Nanobody substitutions at the interface with a bacterial pyridoxamine 5'-phosphate oxidase domain protein

The target was a bacterial pyridoxamine 5'-phosphate oxidase putative domain-containing protein.

Target sequence: MSINLTSRMSNWISELGLHIATATKNGFPTVIVANSSKVEGDLIIVSLKPNQIKQIENNILENSYVAAAPGQLGAVRAPYQFKGFAKLKDSNLEIKVEEIYCTRPGAEARMRLDTLGYEGMKEYDEIRWNDNPPSNT

Starting nanobody (numbered sequentially, not by an antibody scheme): EVQLVESGGGLVQPGGSLRLSCAASGRTISELSFGWFRQAPGQEREFVALIFQTNNYRDYSDSAKGRFTISRDNAKNTVYLQMNSLKPEDTGVYFCAAWRKGRPGDLYWGQGTQVTVSS

All structures and binding effects described here were predicted by computation rather than measured.

Trial 1. With Arg103Tyr + Gly105Asp in CDR3, computed binding went up. Arg103 had only grazed target Glu15, whereas Tyr103 rested against target Asn35, which also gained a hydrogen bond from the binder's Gly102 backbone. Asp105 made little contact, and binder Lys65 lost its bond to the target's Glu126 backbone. The new hold on Asn35 may explain the gain. Both substitutions were kept.

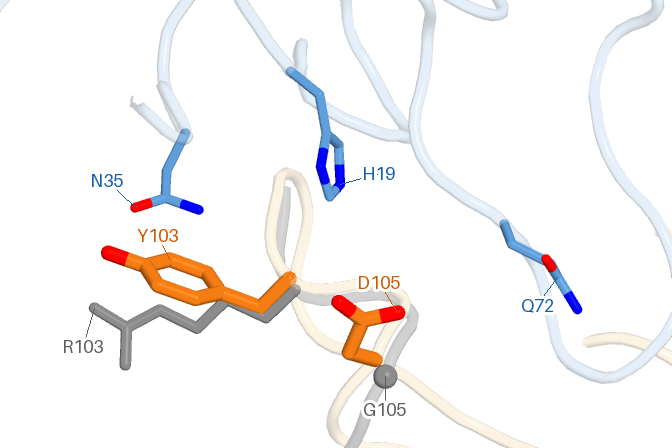
Arg103Tyr + Gly105Asp near target His19, Asn35 and Gln72, with old side chains gray, new ones orange and target residues blue. Dashes in these pictures mark polar contacts in a single prediction; only those that persist from model to model count as bonds in the text.

Trial 2. Tyr57Trp + Asp59Glu in CDR2 was expected to give a much stronger binder. The larger Trp57 ring extended contact from target Asn11 to Ser7 and Arg8. Glu59, one methylene longer than aspartate, retained the salt bridge to target Arg8 and added a hydrogen bond and packing with Trp12. Binder Leu50, Gln53 and Thr54 also gained contacts, suggesting a closer overall fit. The pair was carried forward.

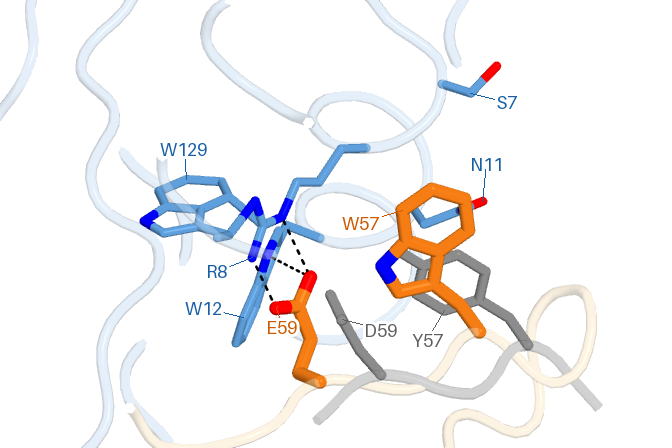
Tyr57Trp + Asp59Glu with target Ser7, Arg8, Asn11, Trp12 and Trp129.

Trial 3. Computed binding rose with Ser33Gly + Asp105Asn, and both were retained. Glycine in CDR1 gave up a hydrogen bond to target Glu15, while position 105 still only brushed target Gln72. Binder Pro104 gained contact with target Gly71, and binder Lys101 lost its packing against Glu15. These contacts did not readily explain the improvement.

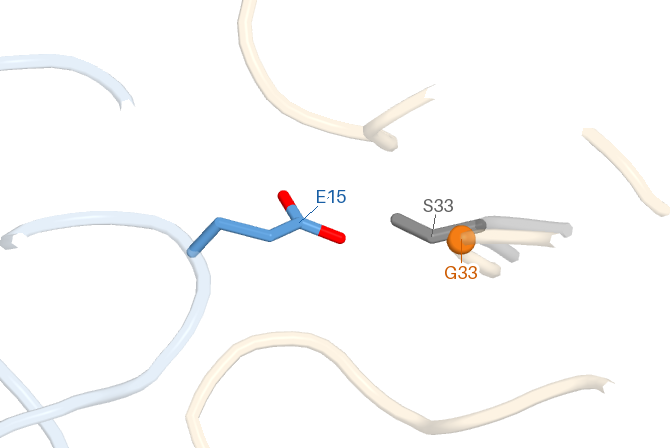
Ser33Gly beside target Glu15.

Trial 4. Phe52Tyr + Leu107Asp sent computed binding far below that of the best design so far. Tyr52 still lay against target Asn11, Trp12 and Glu15, and Asp107 added hydrogen bonds to the target backbone at Gly74 and Ala75. However, the nanobody shifted, and its Thr54, Trp57 and Glu59 each lost an interaction. Burying a hydroxyl, or a charge beside hydrophobic target Leu73, may have been costly. Neither substitution was kept.

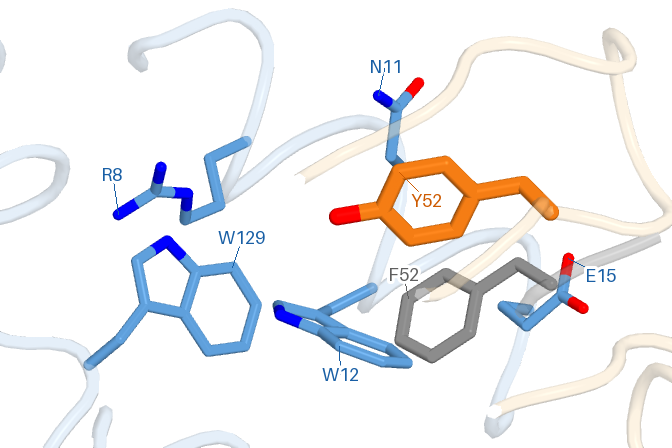
Phe52Tyr among target Arg8, Asn11, Trp12, Glu15 and Trp129.

Trial 5. The Asn55Gly + Trp99Lys variant was expected to be a much weaker binder and was dropped. Asn55 had hydrogen-bonded to target Asn11, while Trp99 had bonded to target Glu15 and packed against it and Leu73. The variant could not be placed reliably on the target, so loss of these interactions was only a plausible cause.

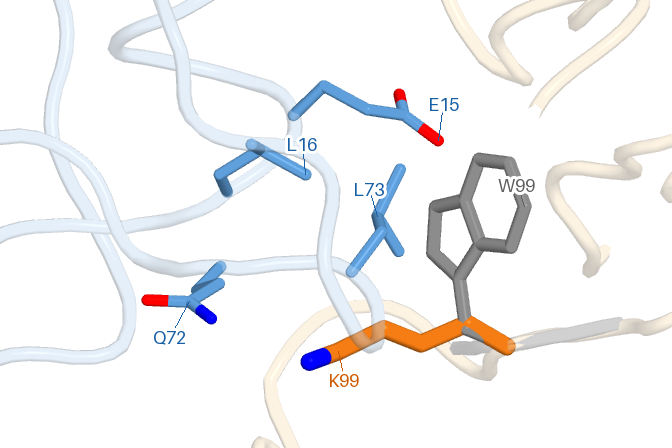
Trp99Lys laid onto the earlier design's pose, with target Glu15, Leu16, Gln72 and Leu73.

Trial 6. Computed binding fell sharply with Phe52Tyr + Trp57Leu, which was discarded. Tyr52 kept the same partners, but Leu57 scarcely reached target Asn11, where tryptophan had covered both Arg8 and Asn11. Binder Thr54 also lost contacts. Leucine may have been too small to replace the flat indole, although the added hydroxyl at 52 could also have contributed.

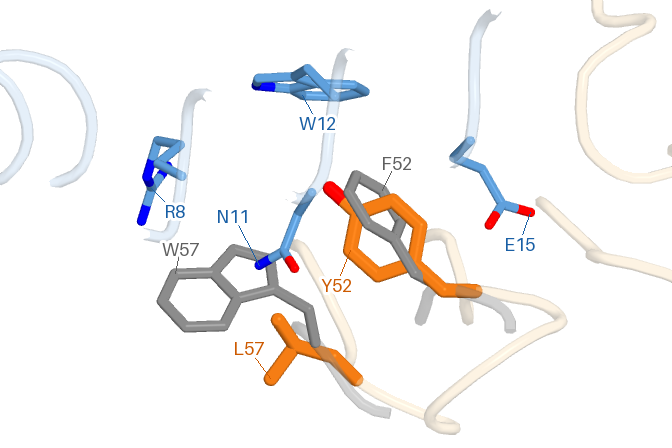
Phe52Tyr + Trp57Leu with target Arg8, Asn11, Trp12 and Glu15.

Trial 7. Gln53Leu + Trp99Leu greatly lowered computed binding and was not adopted. Position 53 bonded to target Glu15 through its backbone, and leucine preserved this. Leu99 still packed against target Glu15 and Leu73 but had no side-chain donor to replace the indole's hydrogen bond to Glu15. Hydrophobic contact alone therefore seemed insufficient at 99, although that substitution was not tested separately.

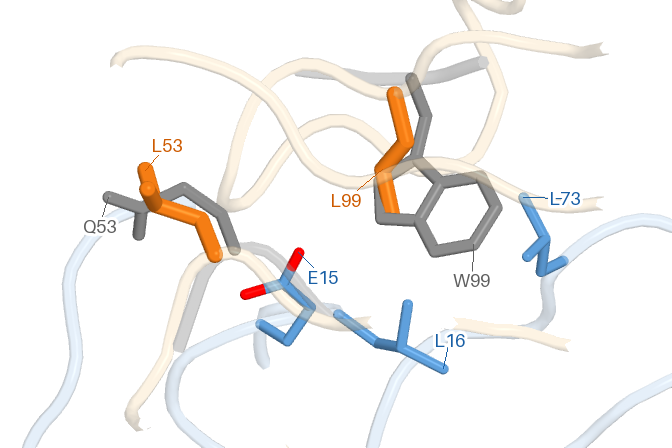
Gln53Leu + Trp99Leu near target Glu15, Leu16 and Leu73.

Trial 8. A weaker binder was expected from Glu59Ser + Gly102Asn, and the pair was set aside. The short, neutral Ser59 exchanged the salt bridge to target Arg8 and contacts with Trp12 for a hydrogen bond and packing with Asp131. Asn102 bonded to the target backbone at Gly17 and Asn35, but the nanobody moved and its Lys101 lost a bond to target Ser14. The new bonds apparently did not offset the losses.

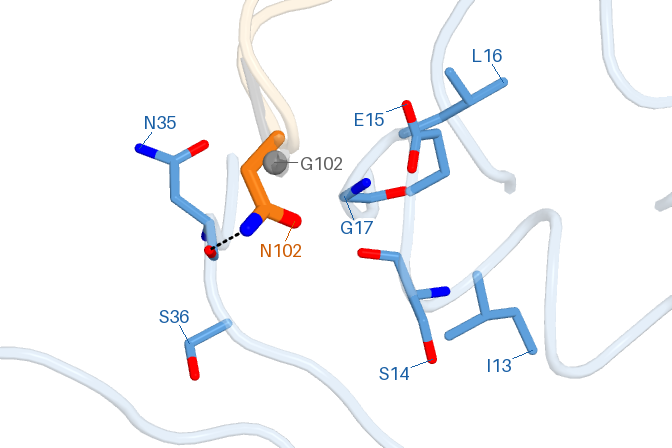
Gly102Asn with target Ser14, Glu15, Gly17, Asn35 and their neighbors.

Trial 9. With Phe52Tyr + Asn55Gly, computed binding went down steeply, leaving the best design so far unchanged. In an altered pose, Tyr52 retained target Glu15 but lost Asn11 and Trp12. Gly55 made no lasting contact, and binder Thr54 also left Asn11. New contacts with target Trp12, Ala75 and Val76 seemed unable to compensate for this loosening of CDR2.

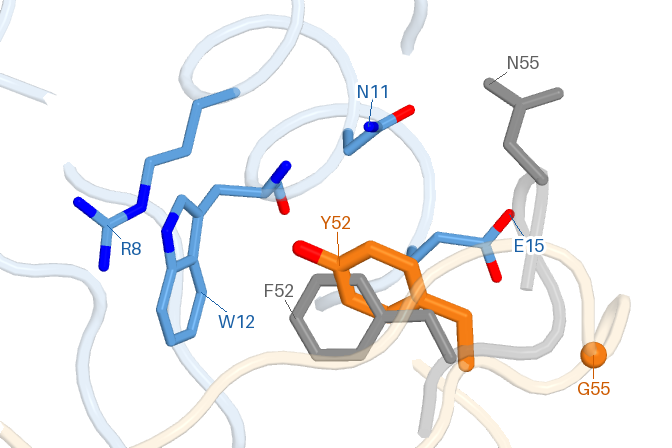
Phe52Tyr + Asn55Gly beside target Arg8, Asn11, Trp12 and Glu15.

Trial 10. Thr54Arg + Tyr103Glu was expected to yield a far weaker binder and was rejected. Thr54 had packed against target Asn11 and hydrogen-bonded to Ser14 and Glu15, whereas Arg54 only skimmed the latter two. Glu103 largely lost the tyrosine's contact with target Asn35, and the pose changed. A compact hydroxyl may have suited position 54 better than a long cation, even beside an acidic residue.

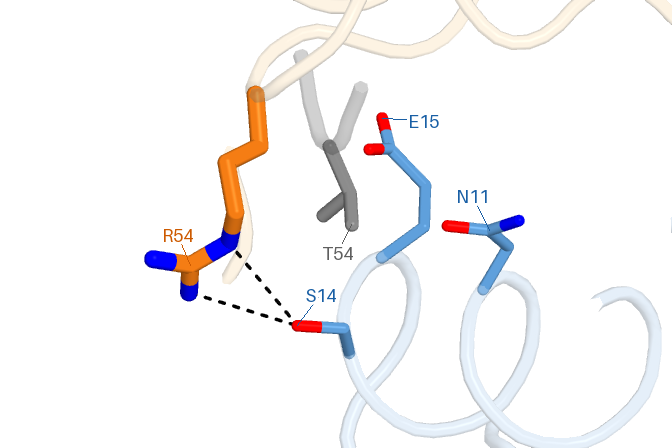
Thr54Arg with target Asn11, Ser14 and Glu15.

Trial 11. Phe52Tyr + Leu107Val produced a large drop in computed binding and was not retained. The shorter Val107 hardly reached target Leu73, and Tyr52 lost target Asn11 and Trp12 as the nanobody shifted. Binder Glu59 also disengaged from Trp12. Poorer packing at either site could have accounted for the decline.

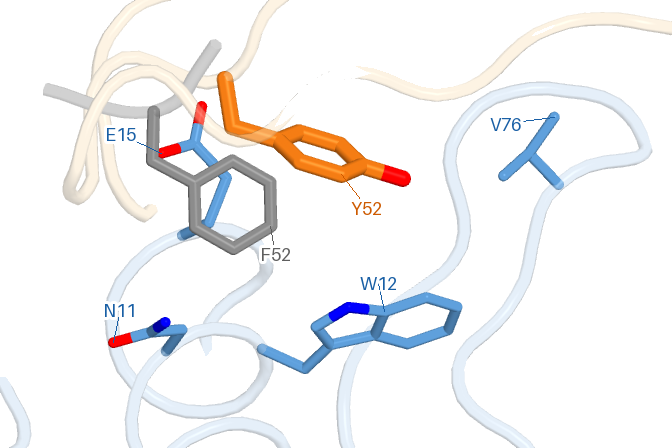
Phe52Tyr near target Asn11, Trp12, Glu15 and Val76.

Trial 12. Computed binding went down with Trp99His + Tyr103Met, so neither was kept. Histidine, which also has a ring NH, preserved the hydrogen bond to target Glu15 and the packing against Glu15 and Leu73. Met103 made only glancing contact with target Glu15 and Asn35, and the pose moved. The preserved bond may explain why the decline was smaller than in the Leu99 and Lys99 variants.

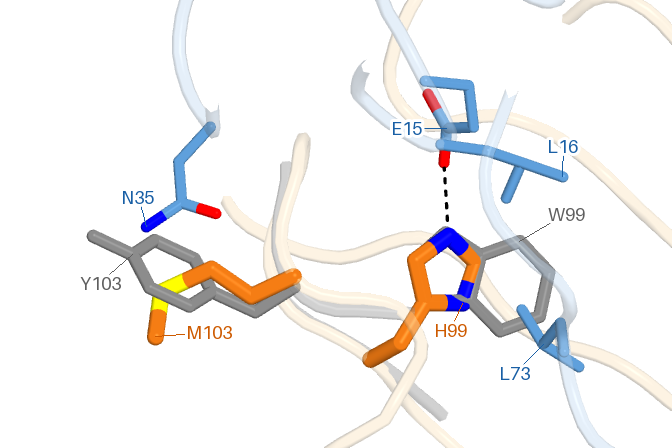
Trp99His + Tyr103Met with target Glu15, Leu16, Asn35 and Leu73.

Trial 13. Thr54Asn + Asn55His was expected to make a much weaker binder and was dropped. Neither new residue held a stable contact, so their predecessors' hydrogen bonds to target Asn11, Ser14 and Glu15 were gone. Both replacements were polar, suggesting that this part of CDR2 depended on side-chain size and geometry as well as polarity.

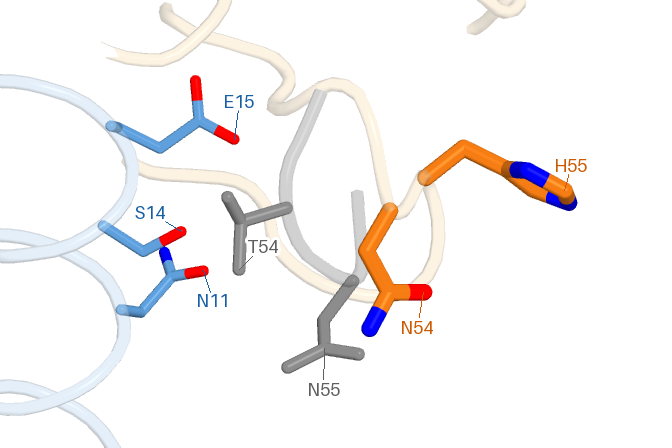
Thr54Asn + Asn55His beside target Asn11, Ser14 and Glu15.

Trial 14. Gly102Ser + Pro104Tyr lowered computed binding and was discarded. Ser102 kept the backbone bond to target Glu15 but lost the one to Asn35. Pro104 had nestled among target Leu16, Gly71, Gln72 and Leu73, whereas Tyr104 found no consistent partner. The compact proline ring probably fitted this patch better and may also have shaped the loop.

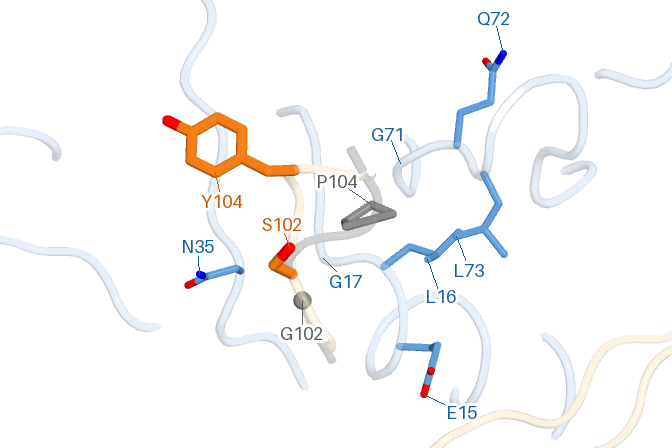
Gly102Ser + Pro104Tyr with target Glu15, Leu16, Gly17, Asn35, Gly71, Gln72 and Leu73.

Trial 15. With Glu59Asp + Asn105Gly, computed binding fell, and the best design so far stood. Asp59 maintained the salt bridge to target Arg8 but lost the hydrogen bond and packing with Trp12. Position 105 remained marginal to the interface, making the shorter reach of aspartate the likelier cause.

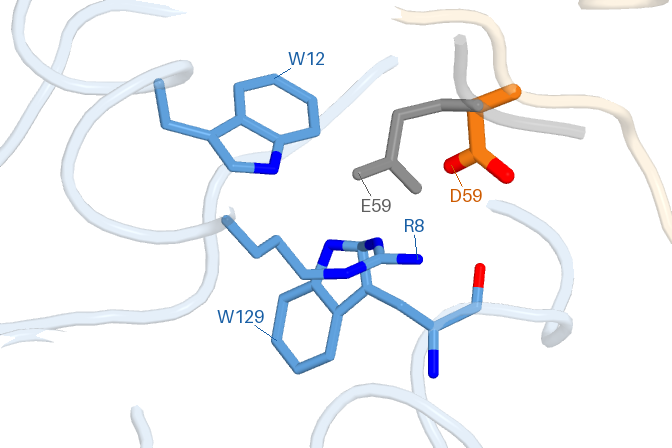
Glu59Asp near target Arg8, Trp12 and Trp129.

The best design overall came from trial 3 and carried Ser33Gly + Tyr57Trp + Asp59Glu + Arg103Tyr + Gly105Asn. It was expected to be a much stronger binder than the starting nanobody, and its interface was predicted with confidence.

Final sequence: EVQLVESGGGLVQPGGSLRLSCAASGRTISELGFGWFRQAPGQEREFVALIFQTNNWREYSDSAKGRFTISRDNAKNTVYLQMNSLKPEDTGVYFCAAWRKGYPNDLYWGQGTQVTVSS

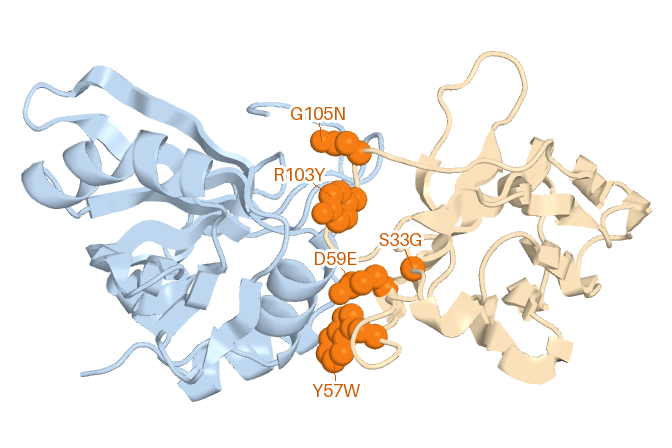
The final complex, with the target pale blue, the binder pale orange and side chains that differ from the start as orange spheres.

Because substitutions were always paired, preferences at single positions remained inferences. Along the target helix from Arg8 to Glu15, the predictions favored a binder with phenylalanine at 52, the small hydrogen-bonding Thr54 and Asn55, a broad aromatic ring at 57, and a glutamate at 59 long enough to engage both target Arg8 and Trp12. In CDR3, they favored tryptophan at 99 to bond to target Glu15 while covering Leu73, Gly102 and Tyr103 against target Asn35, and nonpolar Pro104 and Leu107 around target Leu73. They disfavored every variant with tyrosine at 52, as well as those with smaller side chains at 57, 59, 99 or 107, bulkier ones at 54, 102 or 104, or a replacement for Asn55 or Tyr103. Extra hydrogen bonds brought no predicted benefit when they came at the expense of these central contacts.